# Nanobody design against a Methylobacterium DUF6894 domain-containing protein

Target sequence: MPRYFFDVHDGGPDVDDTGTELAGPDEAYAKAKSLLPNIAREDIPKGGDQSTFTVLVRDEDDYPVYSATLTYSGVRLQR

Starting nanobody, numbered sequentially along the chain: EVQLVESGGGLVQPGGSLRLSCAASGFTFSKYIMYWVRQAPGKGLEWVATIYNDPSVTYYVDSVKGRFTISRDNAKKSLYLQMNSLRAEDTAVYYCARRKGRRGRRRRRGGDFFYRGQGTLVTVSS

Computed backbone of the complex, before any changes:
């Protein structure tokens, strides 16, 4: 089975050296989408009012094949 | 043997610009993800930017987004950092970096999982 690598960009590089065997690219895209909410749940409470989280998928040749980004924006409102 | 040689640093006023260069040898440059990292006086290493072997794929630390541009020329085996709108907090030694190994390598505490050059000093001061 092809192996895909899931790099996380959330204020610093977190390069996936292990990878995951998946049936094909559609499964890799789906895994990237599922990872984003987990990263956000862990990291948004630790950050400020602005955060951007990206999962980048690489194939076995280290070529990027998919990128998924989630952006958090909070605004402090006067009352 | 992997060699990385940074150049282009210097003294510049706030709001100024510099372009850093890195000459690479001893590996197939076009196959590797490349990085710029920096170390401010009295601080640890900070990641600045990443460029993938597809040069259109780039990432930056938030503090430099919109001001810095990482690029590469695979034919010349060179990595670049265009730094615009420089601020005093950008003062640091800048290093061109490549990861050591791909599989089975663990990040060491104390941070020696990258090849780096000697660095090039950027000082932003009025």
């Amino acid at each position: 089975m092809p192996r895909y690598f899931f790099d996380v960009h959330d204020g610093g590089p977190d390069v996936d050296d292990t990878g995951t065997e998946l049936a094909g690219p559609d499964e890799a895209y789906a895994k990237a989408k599922s990872l984003l909410p987990n990263i956000a749940r862990e990291d948004i409470p630790k950050g400020g009012d602005q955060s951007t989280f990206t999962v980048l998928v690489r194939d076995e040749d280290d070529y990027p094949v998919y990128s998924a980004t989630l952006t958090y924006s909070g605004v402090r409102l006067q009352r | 043997e992997v060699q990385l040689v940074e150049s282009g640093g210097g003294l510049v006023q706030p709001g100024g610009s510099l372009r850093l260069s890195c000459a690479a040898s001893g590996f197939t440059f076009s196959k590797y993800i490349m990085y710029w990292v920096r170390q401010a006086p009295g601080k640890g290493l900070e990641w600045v930017a990443t460029i993938y072997n597809d040069p259109s794929v780039t990432y930056y630390v938030d503090s430099v987004k919109g001001r810095f541009t990482i690029s590469r020329d695979n034919a010349k085996k060179s990595l670049y950092l265009q730094m615009n709108s420089l601020r005093a907090e950008d003062t640091a030694v800048y290093y061109c970096a490549r990861r050591k190994g791909r599989r089975g390598r663990r990040r060491r505490r104390g941070g020696d999982f990258f090849y780096r050059g000697q660095g090039t000093l950027v000082t932003v001061s009025s």

Every complex described here is a computed model, and every binding outcome is a prediction drawn from such models rather than a measurement.

## CDR2 and the neighbouring loops

Step 1 makes three replacements in the binder: Y52→H and N53→H in CDR2, and R102→K in CDR3. The starting design has no reliable placement on the target, so the contacts of the old residues are unknown. The variant is inferior by the score. Its own placement is also uncertain, and the starting design remains the current lead.

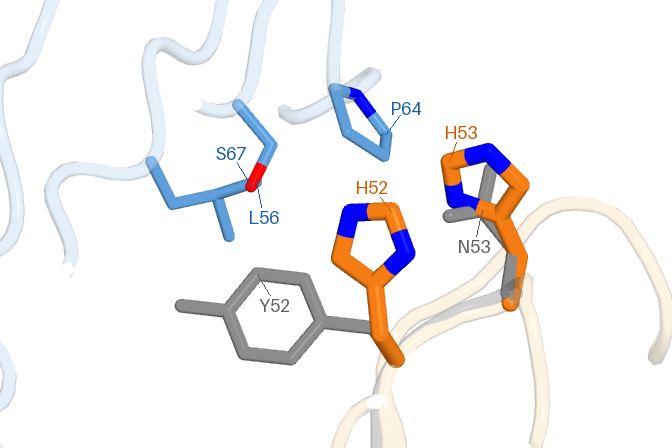
Y52→H and N53→H are shown with target L56, P64 and S67, the old binder overlaid on the new pose, with old side chains gray, new ones orange and target residues blue. These views use one predicted model apiece and draw its polar contacts as dashes; some don't hold up in repeat predictions, and the text doesn't count them.

Step 2 puts a ring into each loop, with I33→Y in CDR1, N53→Y in CDR2 and R99→H in CDR3. By the score, this combination is inferior to the current lead. No dependable contacts emerge to explain why.

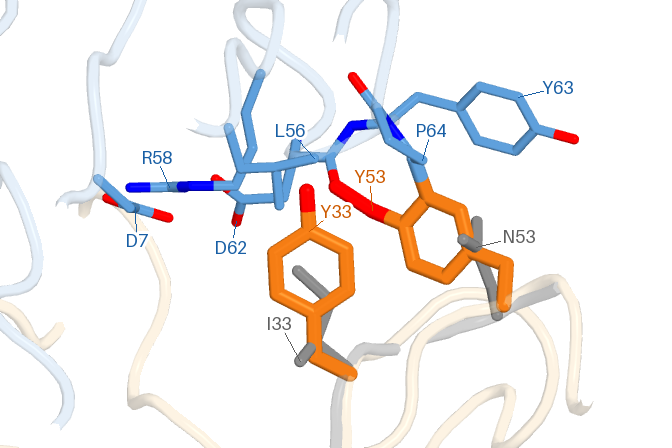
N53→Y and I33→Y appear with target D7, L56, R58, D62, Y63 and P64, the old binder overlaid on the new pose.

Step 3 exchanges aromatic residues: Y35→W enlarges a CDR1 side chain, and Y52→F removes a hydroxyl group. The result is inferior by the score. The binder's position is still unresolved, and the two effects cannot be separated.

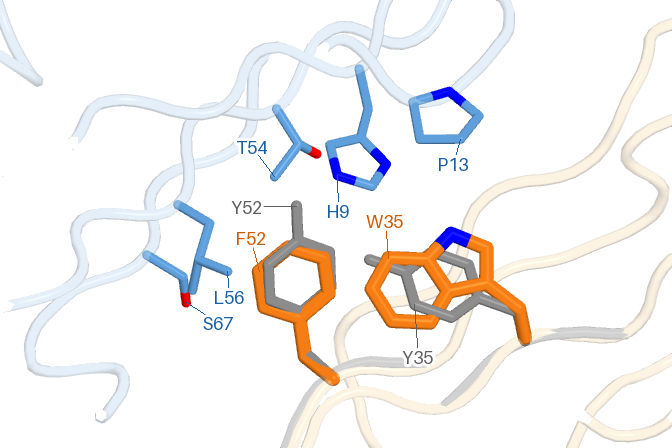
Y52→F and Y35→W are drawn with target H9, P13, T54, L56 and S67, the old binder superimposed on the new pose.

Step 4 redistributes positive charge through N53→R, R99→K and R102→V. This variant proves inferior by the score. Although the target is rich in acidic residues, the model is too uncertain to pair the new arginine with any of them.

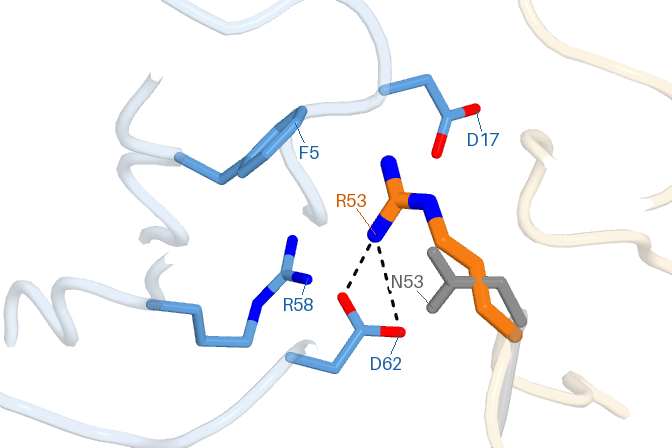
N53→R is shown with target F5, D17, R58 and D62, the old binder overlaid on the new pose.

Step 5 makes the single replacement Y52→L, trading an aromatic ring and its hydroxyl for a branched hydrocarbon. Leucine is inferior to tyrosine by the score. There are no trustworthy contacts to compare, but the result suggests that hydrophobicity alone is not enough here.

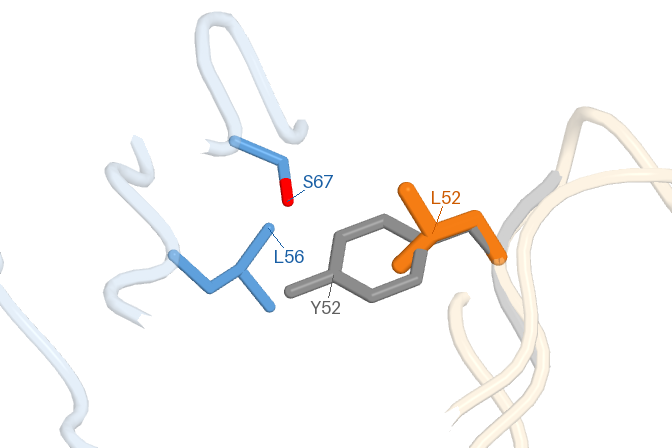
Y52→L appears with target L56 and S67, the old binder superimposed on the new pose.

Step 6 lowers the binder's positive charge with N53→D and R102→L. By the score the pair is inferior, and the model offers no firm structural explanation.

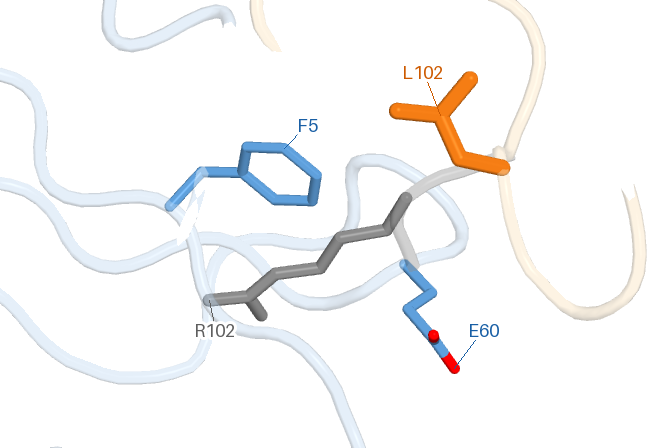
R102→L is drawn with target F5 and E60, the old binder overlaid on the new pose.

## Side-chain size in CDR2 and CDR3

Step 7 adds bulk to CDR2 through T50→M and Y52→W. Against the current lead, still the starting design, the variant is inferior by the score. Neither of the larger side chains can be assigned a partner on the target.

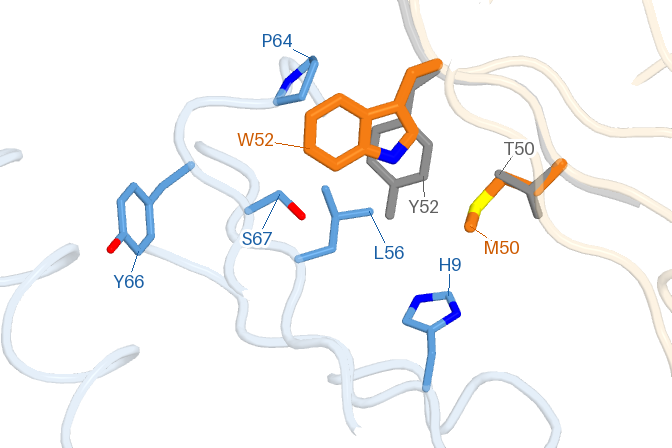
Y52→W and T50→M are shown with target H9, L56, P64, Y66 and S67, the old binder overlaid on the new pose.

Step 8 combines V57→F in CDR2 with R106→G in the arginine-rich stretch of CDR3. Neither old residue has known contacts. The variant is superior by the score and becomes the current lead, carrying both replacements forward.

The binder now takes up a well-defined position. Its F57 rests against target L56 and P64, a nonpolar patch formed by a strand and a loop, while its G106 makes no consistent contact. The ring may help by covering that patch, or glycine may give CDR3 more backbone freedom and less crowded charge. Because the replacements arrive together, neither can be credited alone.

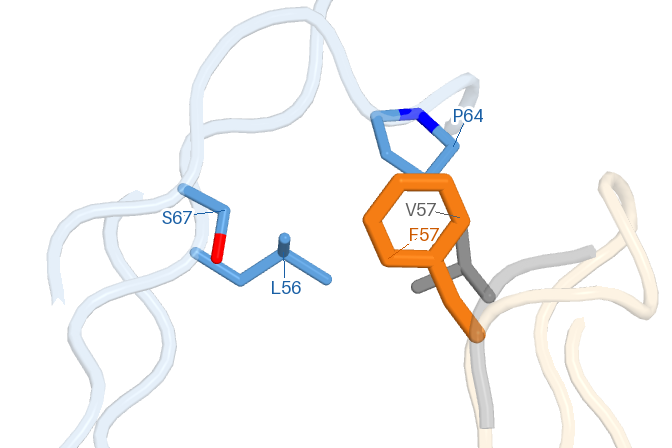
V57→F appears with target L56, P64 and S67.

Step 9 introduces D54→N and R99→P. In the current lead, binder D54 lies against target P64, and binder R99 forms a salt bridge with target D17 while sitting close to the like charge of target R58. The new design is inferior by the score.

Binder N54 still touches target P64, but P99 finds no stable partner, and the binder shifts. Binder Y52 and N53 gain packing against target D7 and D62, respectively, while binder I33 loses contact with target D62. One plausible reading is that proline gives up the salt bridge and constrains the backbone without adding a contact, although the change at position 54 may also matter.

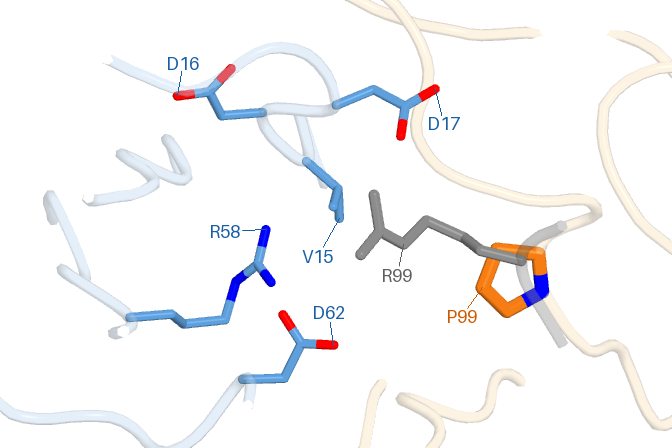
R99→P is drawn with target V15, D16, D17, R58 and D62.

Step 10 makes D54→Y, R102→M and F113→Y. Binder D54 touches target P64, binder R102 lies against target F5 and hydrogen-bonds to the backbone of target E60, and binder F113 has no persistent contact. By the score, the variant is far inferior. It can no longer be placed reliably. Crowding at position 54 and loss of the arginine's hydrogen bond are both possible causes.

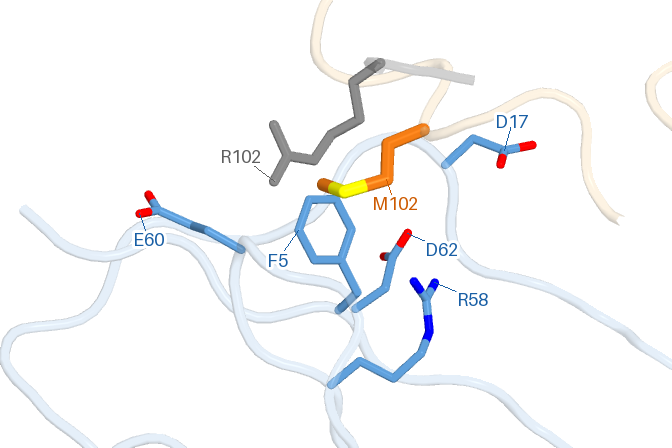
R102→M is shown with target F5, D17, R58, E60 and D62.

## CDR1 and CDR2 around target L56, R58 and P64

Step 11 pairs N53→Q with F57→Y. Binder N53 hydrogen-bonds to the backbone of target D61 and touches target Y63, while binder F57 covers target L56 and P64. The pair is inferior by the score, and the binding geometry becomes uncertain. The longer amide may overshoot its backbone partner, or the added hydroxyl may suit the nonpolar patch poorly.

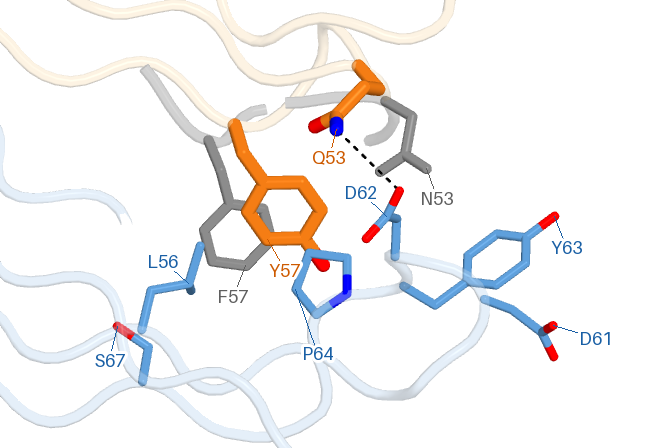
N53→Q and F57→Y appear with target L56, D61, D62, Y63, P64 and S67.

Step 12 changes two neighbours, Y52→N and N53→D. Binder Y52 hydrogen-bonds to target D7 and H9 and nestles among target H9, L56, R58 and P64, while binder N53 engages target D61 and Y63. This design is far inferior by the score and has no dependable placement. Asparagine probably cannot fill the space of the ring, and aspartate would bring negative charge toward target D61 and D62. Either could account for the loss.

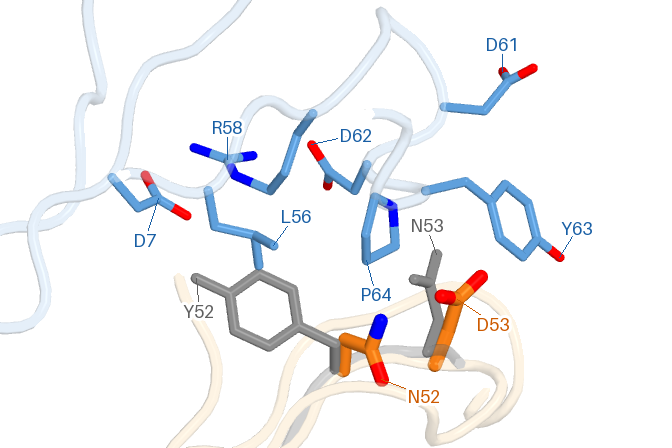
Y52→N and N53→D are drawn with target D7, L56, R58, D61, D62, Y63 and P64, the variant overlaid on the earlier design's pose.

Step 13 changes the same tyrosine alone, with Y52→Q. Glutamine is inferior by the score by a wide margin, and the model no longer settles on an arrangement. An amide can form hydrogen bonds but lacks the broad face of a ring. Together with the leucine result in step 5, this suggests that the site favors tyrosine's combination of a flat surface and a polar tip.

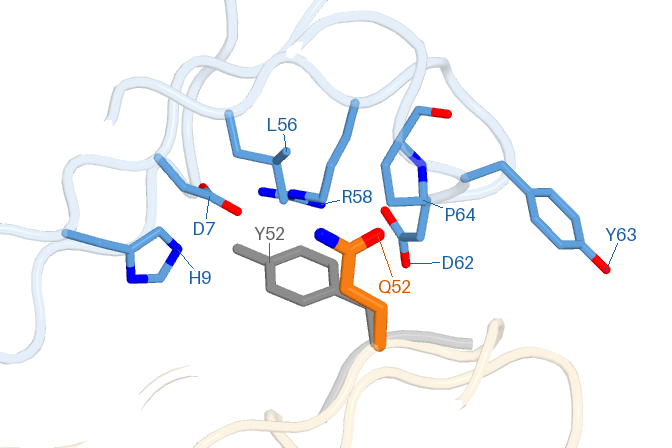
Y52→Q is shown with target D7, H9, L56, R58, D62, Y63 and P64, the variant overlaid on the earlier design's pose.

Step 14 makes I33→D in CDR1, where the isoleucine leans on target R58 and D62. By the score, aspartate is far inferior. Its contacts cannot be read with confidence, but repulsion from target D62, or the cost of stripping water from a carboxylate, may outweigh any attraction to target R58.

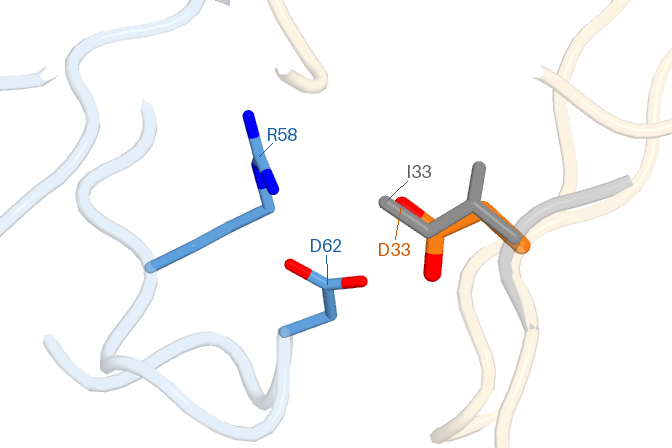
I33→D appears with target R58 and D62, the variant superimposed on the earlier design's pose.

Step 15 makes F57→I, putting a branched side chain in place of the ring over target L56 and P64. The variant is far inferior by the score, and its placement is unreliable. Both residues are hydrophobic, so shape may matter in this version of the binder, but no contacts are available to show how.

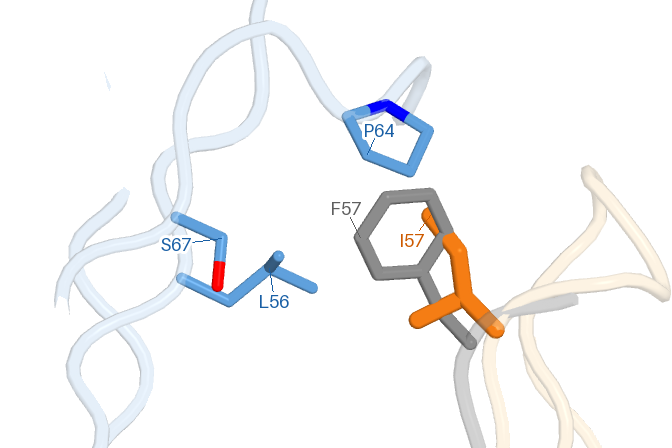
F57→I is drawn with target L56, P64 and S67.

Step 16 combines Y35→T with F57→M. Binder Y35 only grazes target V15, and binder F57 occupies the nonpolar patch. The outcome is far inferior by the score, with no well-defined complex. Methionine may fit the patch poorly, or the smaller threonine may remove support from nearby binder residues. The design from step 8 remains the current lead.

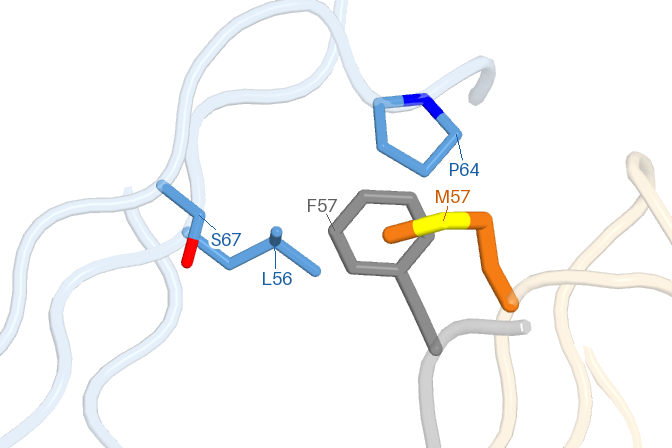
F57→M is shown with target L56, P64 and S67.

## The target segment from P13 to D17 and the nonpolar patch

Step 17 makes R99→L alone, replacing the arginine that pairs with target D17 and lies near target R58. Leucine is superior by the score, and the variant becomes the current lead.

Binder L99 packs against target V15. Farther along CDR3, G106 gains a backbone-to-backbone hydrogen bond with target D17, and binder R107 hydrogen-bonds to the backbone of target F6 and touches target D16. The likely benefit is a nonpolar contact and relief from charge repulsion, with better seating of the loop. Proline also removes the charge in step 9, but supplies no such contact. Binder I33 meanwhile loses its contacts with target R58 and D62, which suggests that step 14 reflects the added aspartate more than the missing packing.

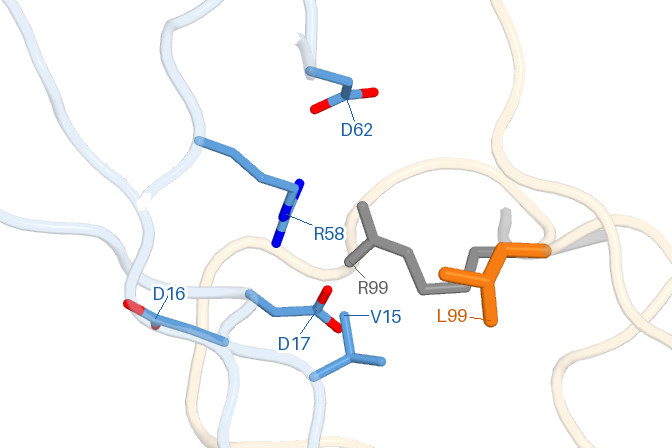
R99→L appears with target V15, D16, D17, R58 and D62.

Step 18 combines F57→V, G101→K and G111→L. Binder F57 sits on target L56 and P64, and neither glycine has a steady partner. By the score the variant is superior, so all three replacements pass into the current lead.

Binder V57 retains the contacts with target L56 and P64, K101 has no consistent contact, and binder L111 rests on target P13. Binder G110 gains a backbone-to-backbone hydrogen bond with target P13, and binder D54 gains a hydrogen bond to target Y63. A salt bridge between binder R102 and target D62 is lost, as is packing between binder R107 and target D14.

A closer hold around target P13 could explain the gain, but no replacement is isolated. The return of valine shows that position 57 need not be aromatic in this background. The contacts do not explain why valine is accepted here when isoleucine fares so poorly in step 15, although CDR3 differs between the two designs.

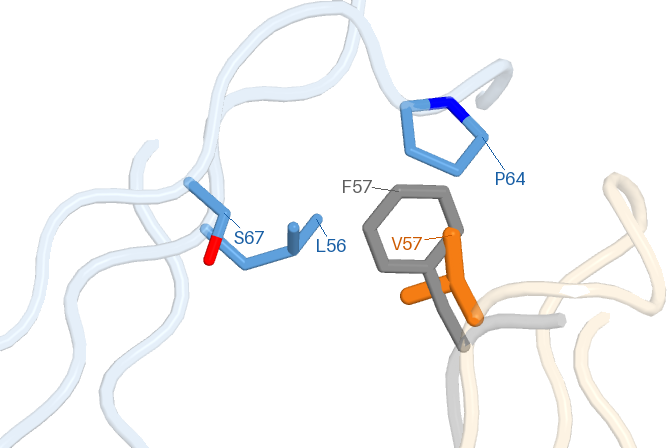
F57→V is drawn with target L56, P64 and S67.

## The interface as a whole

The design from step 18 is the best overall. It is far superior to the starting nanobody by the score, and its interface is predicted with confidence. Its net replacements, all in CDR3, are R99→L, G101→K, R106→G and G111→L.

Final sequence: EVQLVESGGGLVQPGGSLRLSCAASGFTFSKYIMYWVRQAPGKGLEWVATIYNDPSVTYYVDSVKGRFTISRDNAKKSLYLQMNSLRAEDTAVYYCARLKKRRGRGRRRGLDFFYRGQGTLVTVSS

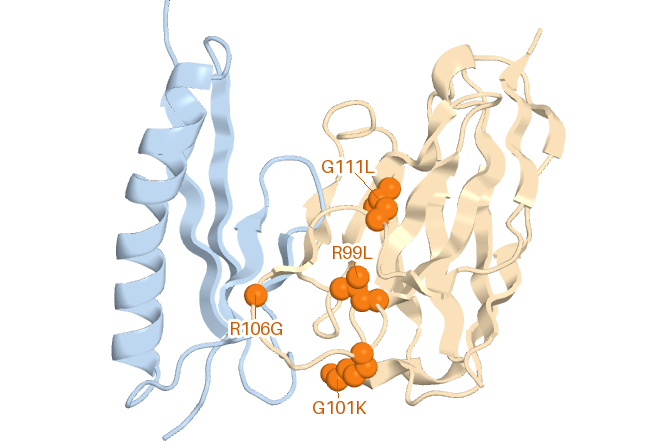
The whole final complex is shown with the target in pale blue, the binder in pale orange and the side chains that differ from the start as orange spheres.

The predictions favor a binder that holds this target in two places. In CDR2, they favor tyrosine at position 52, which hydrogen-bonds to target D7 and H9 while packing against target L56, R58 and P64. The short polar side chains of binder N53 and D54 engage the target loop from D61 to P64. Binder position 57 suits a nonpolar residue over target L56 and P64, either valine or phenylalanine depending on the background, and binder Y59 extends the packing across target H9, T54 and L56.

In CDR3, the predictions favor a backbone that runs alongside the target's, with binder G106, R108 and G110 hydrogen-bonding to target D17, V15 and P13, respectively. Binder R107 and R109 form salt bridges with target D14, and binder R108 forms one with target D17. Leucine at position 99, against target V15, is the one gain traced to a single replacement. Target P13 draws a cluster of nonpolar and aromatic binder side chains: L111, F114, Y35 and the framework residue W47.

The predictions argue against replacing binder Y52, placing an acid at position 33, or keeping arginine at position 99 beside target R58. They also caution against treating hydrophobic residues at position 57 as interchangeable. Proline at position 99 and changes to binder N53 or D54 are disfavored less certainly, because they appear only alongside other replacements.